Biochemist: How does a nanobody grip a surface where nonpolar side chains lie among charged groups and exposed backbone? That is the problem at this site on a bacterial archease domain-containing protein.

The target sequence is: MTARPGAGHRSVAHTADLRIEAWAPTRQRCIAEAVHGMVDSFADAQLPSPDTTVECAVAGERDEDLLVGVLDEVIYRMETRGELPVATEVSPTAKGVRVRFRMVDSAAVVSTGSVPKAVSLHELRIAPHADGWSCSVTIDV

The starting nanobody is: QLQLVESGGGLVQAGGSMRLSCAASRNIIFIWMGWHRQAPGKQRELVAKINDRGPIYADSVKGRFTISRDNTKNTVYLQMNSLKVEDTAVYYCAANGYMSGYTYWGQGTQVTVSS

Computed backbone of the complex, before any changes:
């Protein structure tokens, strides 16, 4: 019986930028952990509020494109709809990934950090290794 | 979709004070919020804007105007002190995203400063 590697994330301070490092047993879970890491960097959410489920597709041939696309979708929805994800599921598709977010109104969330404004492509990485997947992404804050 | 509704405009004597409010139809935490104004025959100009890093002011209003926001009420305020006749304009609330590129405008509120 093979134990699955754990999943996790952390935020690393970097001048006016924030670096998210995340890891998980699969690519899709690693992307989901990166979403959690970005949200946790600025929000202390307690989930008593009603949520809504949102699905979207992110296309791309490169894993980096998928990571950025999912993070971009989160920022876009924060800006245009005032919502943020409190749970994220990522599933593979023929052309990329499908993402299912549980979204809450961000007005009910206590802010604990700087608001994400863009995903930087500088030092962007997502890759498999023997024990699972890991990624590093810089967020302009 | 974000809707913005201004209030608080009107007539005021030079040297007086006035406070404008802009109610947003949803939370405004993740975007720039601001005030622009347009006097007759002039181009619309930025007065003040605010985000999570704080306010920015046009030089012509520094020290006299204060922008603030209350995220729990989805409302942005412009406190205008030491008003001058040249502050007379239609004042517009505006919101702008960082990556989305959208700019949302209110319908405007008239501020008239009499001598």
């Amino acid at each position: 019986m093979t134990a699955r590697p754990g999943a996790g994330h952390r935020s690393v301070a970097h001048t006016a930028d924030l670096r998210i490092e995340a890891w998980a047993p699969t690519r899709q879970r690693c992307i989901a952990e990166a979403v959690h890491g970005m949200v946790d960097s600025f929000a202390d959410a307690q989930l008593p509020s009603p949520d809504t489920t949102v699905e979207c597709a992110v296309a791309g041939e490169r894993d980096e494109d998928l990571l950025v696309g999912v993070l971009d979708e989160v920022i876009y929805r924060m800006e245009t709809r005032g919502e943020l994800p409190v749970a994220t599921e990522v599933s593979p598709t023929a052309k990329g990934v499908r993402v299912r977010f549980r979204m809450v109104d961000s007005a009910a969330v206590v802010s604990t950090g700087s608001v994400p404004k863009a995903v930087s492509l500088h030092e962007l990485r997502i890759a498999p290794h023997a024990d699972g997947w890991s990624c590093s992404v810089t967020i302009d804050v | 979709q974000l809707q913005l509704v201004e209030s608080g405009g009107g007539l005021v004597q030079a040297g007086g004070s006035m406070r404008l409010s802009c109610a947003a139809s949803r939370n405004i935490i993740f975007i720039w919020m601001g005030w622009h104004r347009q006097a007759p025959g002039k181009q619309r100009e930025l007065v003040a804007k605010i985000n999570d890093r704080g306010p920015i002011y046009a030089d012509s209003v520094k020290g006299r105007f204060t922008i603030s926001r209350d995220n729990t009420k989805n409302t942005v305020y412009l406190q205008m002190n030491s008003l001058k006749v040249e502050d007379t304009a239609v004042y517009y609330c505006a919101a702008n995203g960082y990556m989305s590129g959208y700019t949302y405008w209110g319908q405007g509120t008239q501020v008239t400063v009499s001598s």

Structural biologist: All the structures and binding effects here are computed predictions, not laboratory measurements. Numbering runs sequentially along each chain, without an antibody scheme. Each variant is made from, and compared with, the best design so far, the incumbent.

Biochemist: What does phenylalanine in place of Met99 do?

Structural biologist: In CDR3, Met99 rests against target Asp72 and Ile75, and its backbone hydrogen-bonds to Glu79. The edit is expected to make little difference, so methionine stays. Phenylalanine keeps those contacts and adds target Tyr76, apparently without benefit.

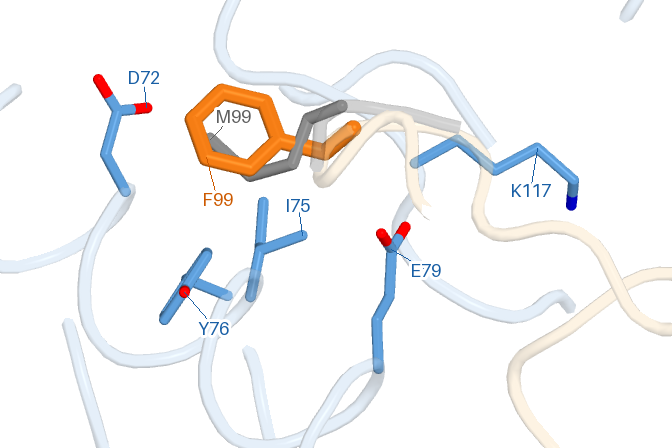
Phenylalanine in place of Met99, old side chain gray and new orange, with target Asp72, Ile75, Tyr76 and Glu79 in blue. The close-ups each come from a single predicted structure, whose polar contacts are dashed; the text counts only contacts that most of the models share.

Biochemist: And aspartate in place of Asn51?

Structural biologist: This CDR2 asparagine only grazes target Lys117. Aspartate is expected to help and joins the incumbent. Its own contact remains marginal, but binder Arg53 now meets Lys117, and binder Phe30 gains packing on target Glu79 as Tyr98 loses it. Adding negative charge near the lysine without changing shape may explain the gain.

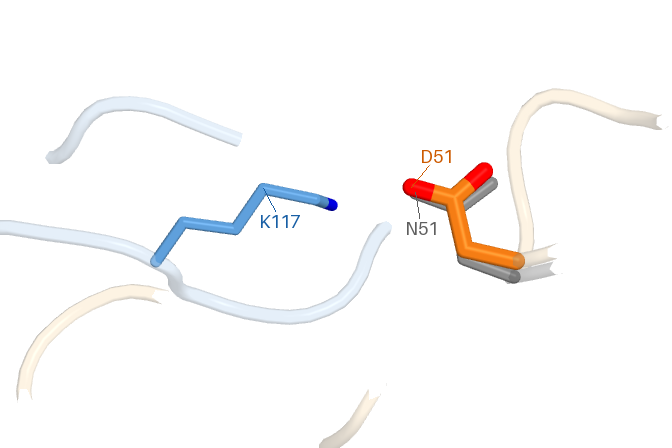
Aspartate in place of Asn51, beside target Lys117.

Biochemist: Next door, glycine in place of Asp52?

Structural biologist: Asp52 forms a salt bridge with target Lys117, touches Val115 and hydrogen-bonds to its backbone. This edit is expected to hurt badly. No reliable binding arrangement emerges, plausibly because glycine removes the carboxylate behind both polar links.

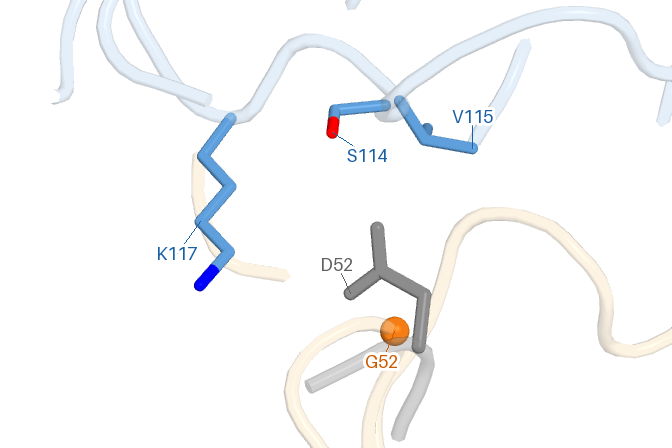
Glycine in place of Asp52, near target Val115 and Lys117.

Biochemist: What about arginine in place of Asn27?

Structural biologist: From CDR1, Asn27 hydrogen-bonds to target Asp105, Ser106 and the Gly82 backbone. Arginine is expected to hurt greatly. The complex becomes uncertain; the long side chain probably cannot reproduce those close-range bonds.

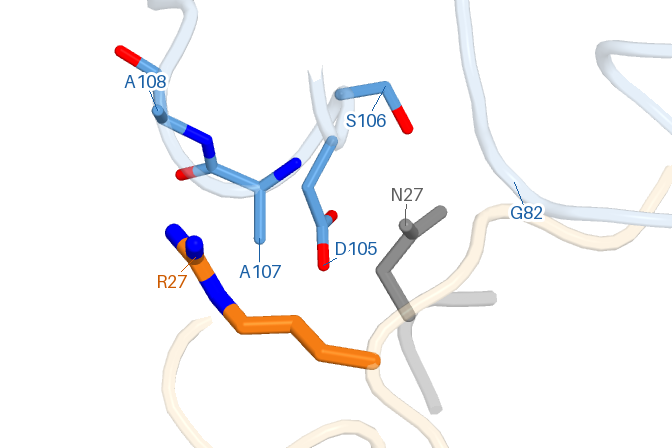
Arginine in place of Asn27, overlaid on the incumbent's pose near target Gly82, Asp105 and Ser106.

Biochemist: Histidine in place of Ile29?

Structural biologist: Ile29, also in CDR1, brushes target Ser106, Ala107 and Val115. The edit is expected to hurt severely, leaving the nanobody's placement unresolved. Such light contacts do not explain that, though isoleucine may support the loop's shape.

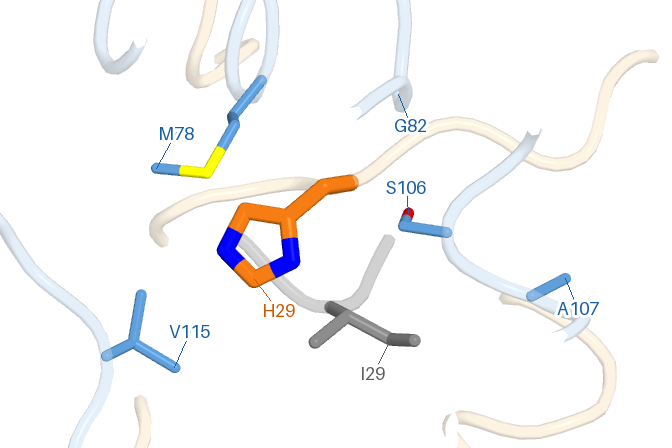
Histidine in place of Ile29, overlaid on the incumbent's pose near target Ser106, Ala107 and Val115.

Biochemist: How does proline in place of Asp51 fare?

Structural biologist: Asp51 lies just within reach of target Lys117. Proline is expected to hurt a great deal, and no dependable complex is predicted. It removes the charge and restricts the backbone, which could distort CDR2.

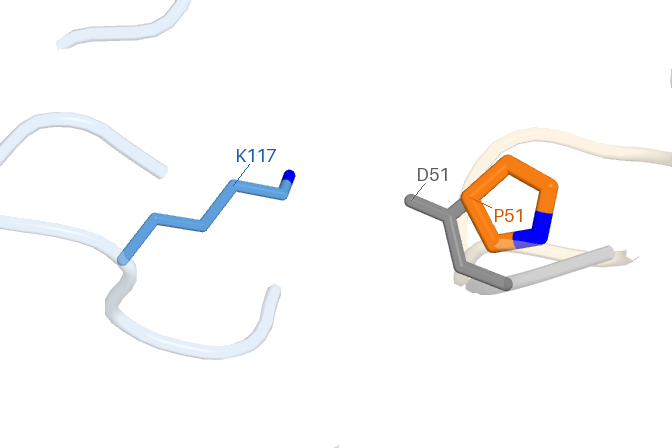
Proline in place of Asp51, beside target Lys117.

Biochemist: And asparagine in place of Ile29?

Structural biologist: The isoleucine makes only glancing contact with target Ser106, Ala107 and Val115. Asparagine is expected to hurt sharply, with no trustworthy pose. Together with histidine, it suggests a need for nonpolar character here.

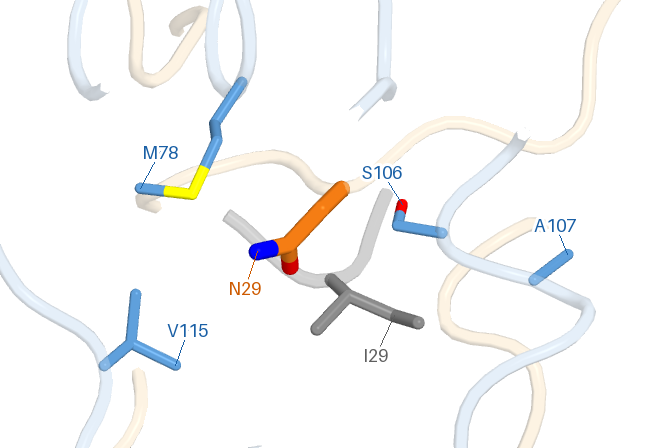
Asparagine in place of Ile29, overlaid on the incumbent's pose near target Ser106, Ala107 and Val115.

Biochemist: What happens with glycine in place of Tyr98?

Structural biologist: This CDR3 tyrosine lies against target Lys117 while its backbone hydrogen-bonds to Glu79. Removing it is expected to hurt badly. The binding geometry is unclear, perhaps because glycine both loses packing and loosens the loop.

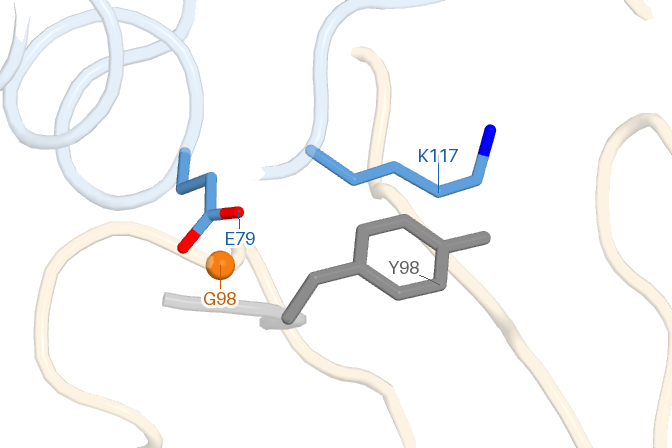
Glycine in place of Tyr98, overlaid on the incumbent's pose near target Glu79 and Lys117.

Biochemist: Leucine in place of Met99?

Structural biologist: In the incumbent, Met99 touches target Asp72, Ile75 and Tyr76, with its backbone bonded to Glu79. The expected effect is neutral, so methionine remains. Leucine makes the same contacts, suggesting that various sizeable nonpolar side chains suffice.

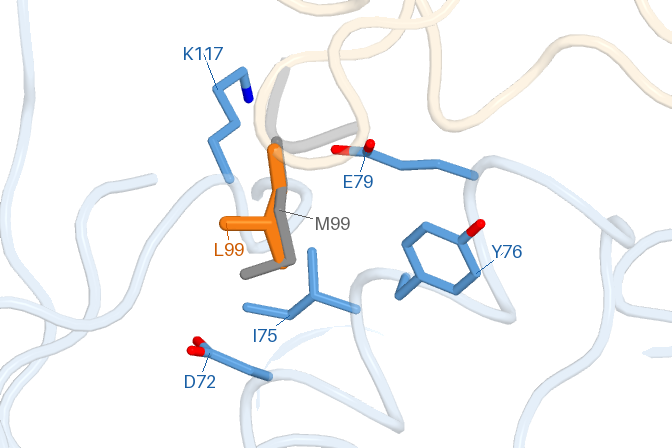
Leucine in place of Met99, with target Asp72, Ile75, Tyr76 and Glu79.

Biochemist: What about glutamate in place of Asp51?

Structural biologist: Aspartate makes that faint contact with target Lys117. Glutamate is expected to hurt greatly, and its pose is uncertain. Since the charge is unchanged, the extra methylene may crowd the loop or misplace the carboxylate.

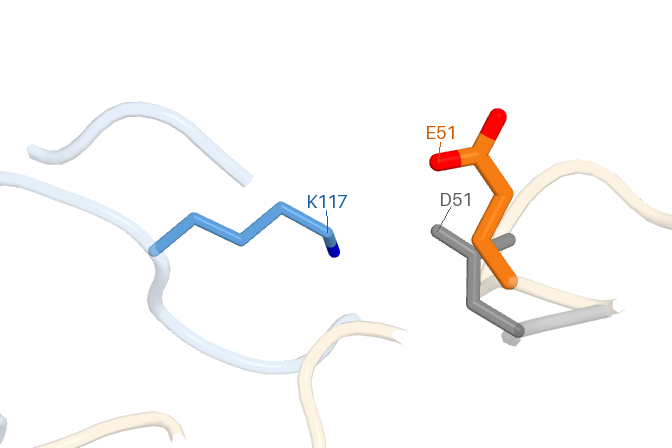
Glutamate in place of Asp51, overlaid on the incumbent's pose beside target Lys117.

Biochemist: And isoleucine in place of Tyr98?

Structural biologist: Tyr98 supplies packing against target Lys117 and a backbone bond to Glu79. The edit is expected to hurt severely. No convincing complex results, so a branched aliphatic group seemingly cannot stand in for the flat phenol ring.

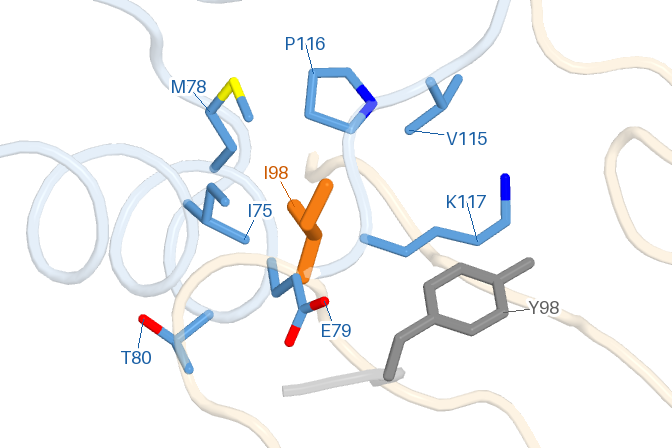
Isoleucine in place of Tyr98, overlaid on the incumbent's pose near target Glu79 and Lys117.

Biochemist: What does leucine in place of Ile31 do?

Structural biologist: Ile31 in CDR1 leans on target Glu79. Leucine is expected to help greatly and is carried forward. It still touches Glu79, while binder Ile29 gains contact with target Val110. Moving the side chain's branch point may let the loop settle better.

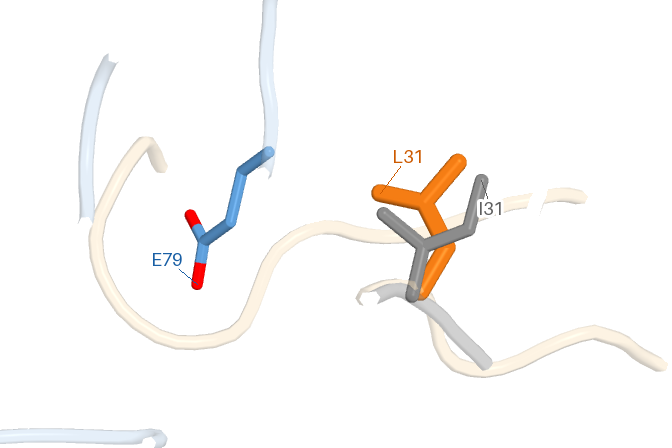
Leucine in place of Ile31, beside target Glu79.

Biochemist: Serine in place of Asn27?

Structural biologist: Asn27 now nestles against target Gly82 and Ala107 and bonds to Asp105, Ser106 and the Gly82 backbone. Serine is expected to hurt. It keeps only the Ser106 bond, probably being too short for the others. Binder Ile29 also loses target Ala107 and Val110, although binder Arg26 gains packing against Thr80.

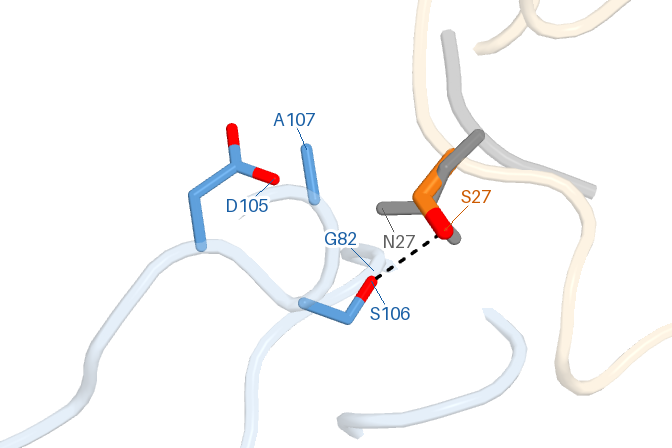
Serine in place of Asn27, with target Gly82, Asp105, Ser106 and Ala107.

Biochemist: How about tyrosine in place of Phe30?

Structural biologist: This CDR1 ring sits among target Phe42, Met78, Glu79, Ser106 and Val115. Adding a hydroxyl is expected to hurt badly. The nanobody cannot be placed reliably; this largely nonpolar pocket may lack room or a bonding partner for the group.

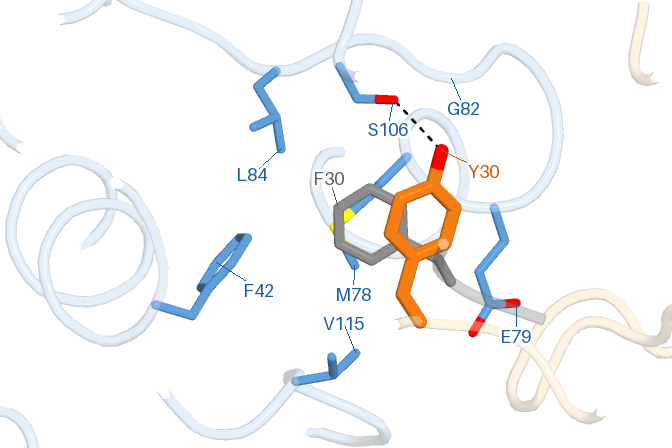
Tyrosine in place of Phe30, with target Phe42, Met78 and Val115.

Biochemist: And valine in place of Tyr102?

Structural biologist: Tyr102 in CDR3 hydrogen-bonds to target Tyr76 and touches Thr80. Valine is expected to help, making this the incumbent. It retains Thr80 but loses the bond, so the contacts alone do not explain the improvement.

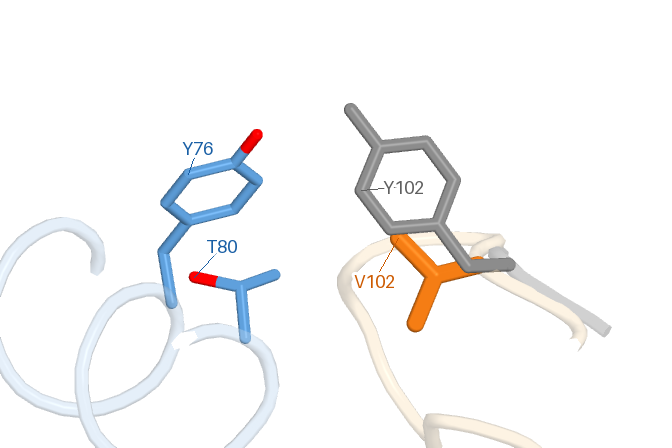
Valine in place of Tyr102, with target Tyr76 and Thr80.

Biochemist: Which design comes out best overall?

Structural biologist: The one combining Asp51, Leu31 and Val102, which is predicted to be far better than the start.

Its sequence is: QLQLVESGGGLVQAGGSMRLSCAASRNIIFLWMGWHRQAPGKQRELVAKIDDRGPIYADSVKGRFTISRDNTKNTVYLQMNSLKVEDTAVYYCAANGYMSGVTYWGQGTQVTVSS

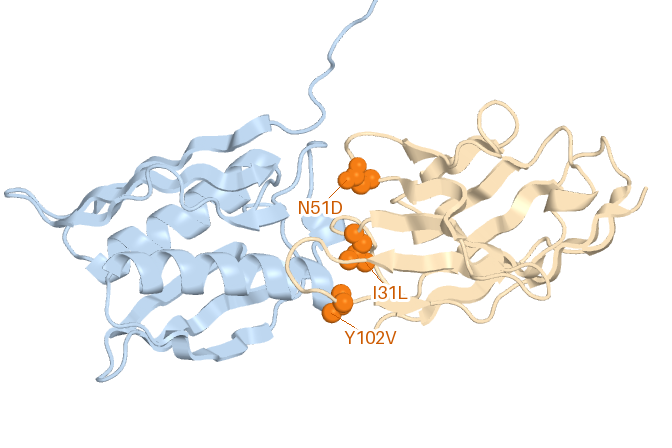
The final complex, target pale blue and binder pale orange, with side chains that differ from the start as orange spheres.

Biochemist: So what does this target want from a binder?

Structural biologist: In CDR1, the predictions favor an amide at 27 for hydrogen bonding, nonpolar isoleucine at 29, phenylalanine at 30 for the pocket and leucine at 31. In CDR2, they favor short acidic side chains at 51 and 52, near target Lys117. CDR3 holds target Glu79 through the backbone of residues 98 to 100, with tyrosine preferred at 98, methionine, leucine or phenylalanine accepted at 99, and valine over tyrosine at 102.

They argue against arginine or serine at 27, polar replacements at 29, a hydroxyl at 30, proline or a longer acid at 51, and giving up the carboxylate at 52 or the ring at 98.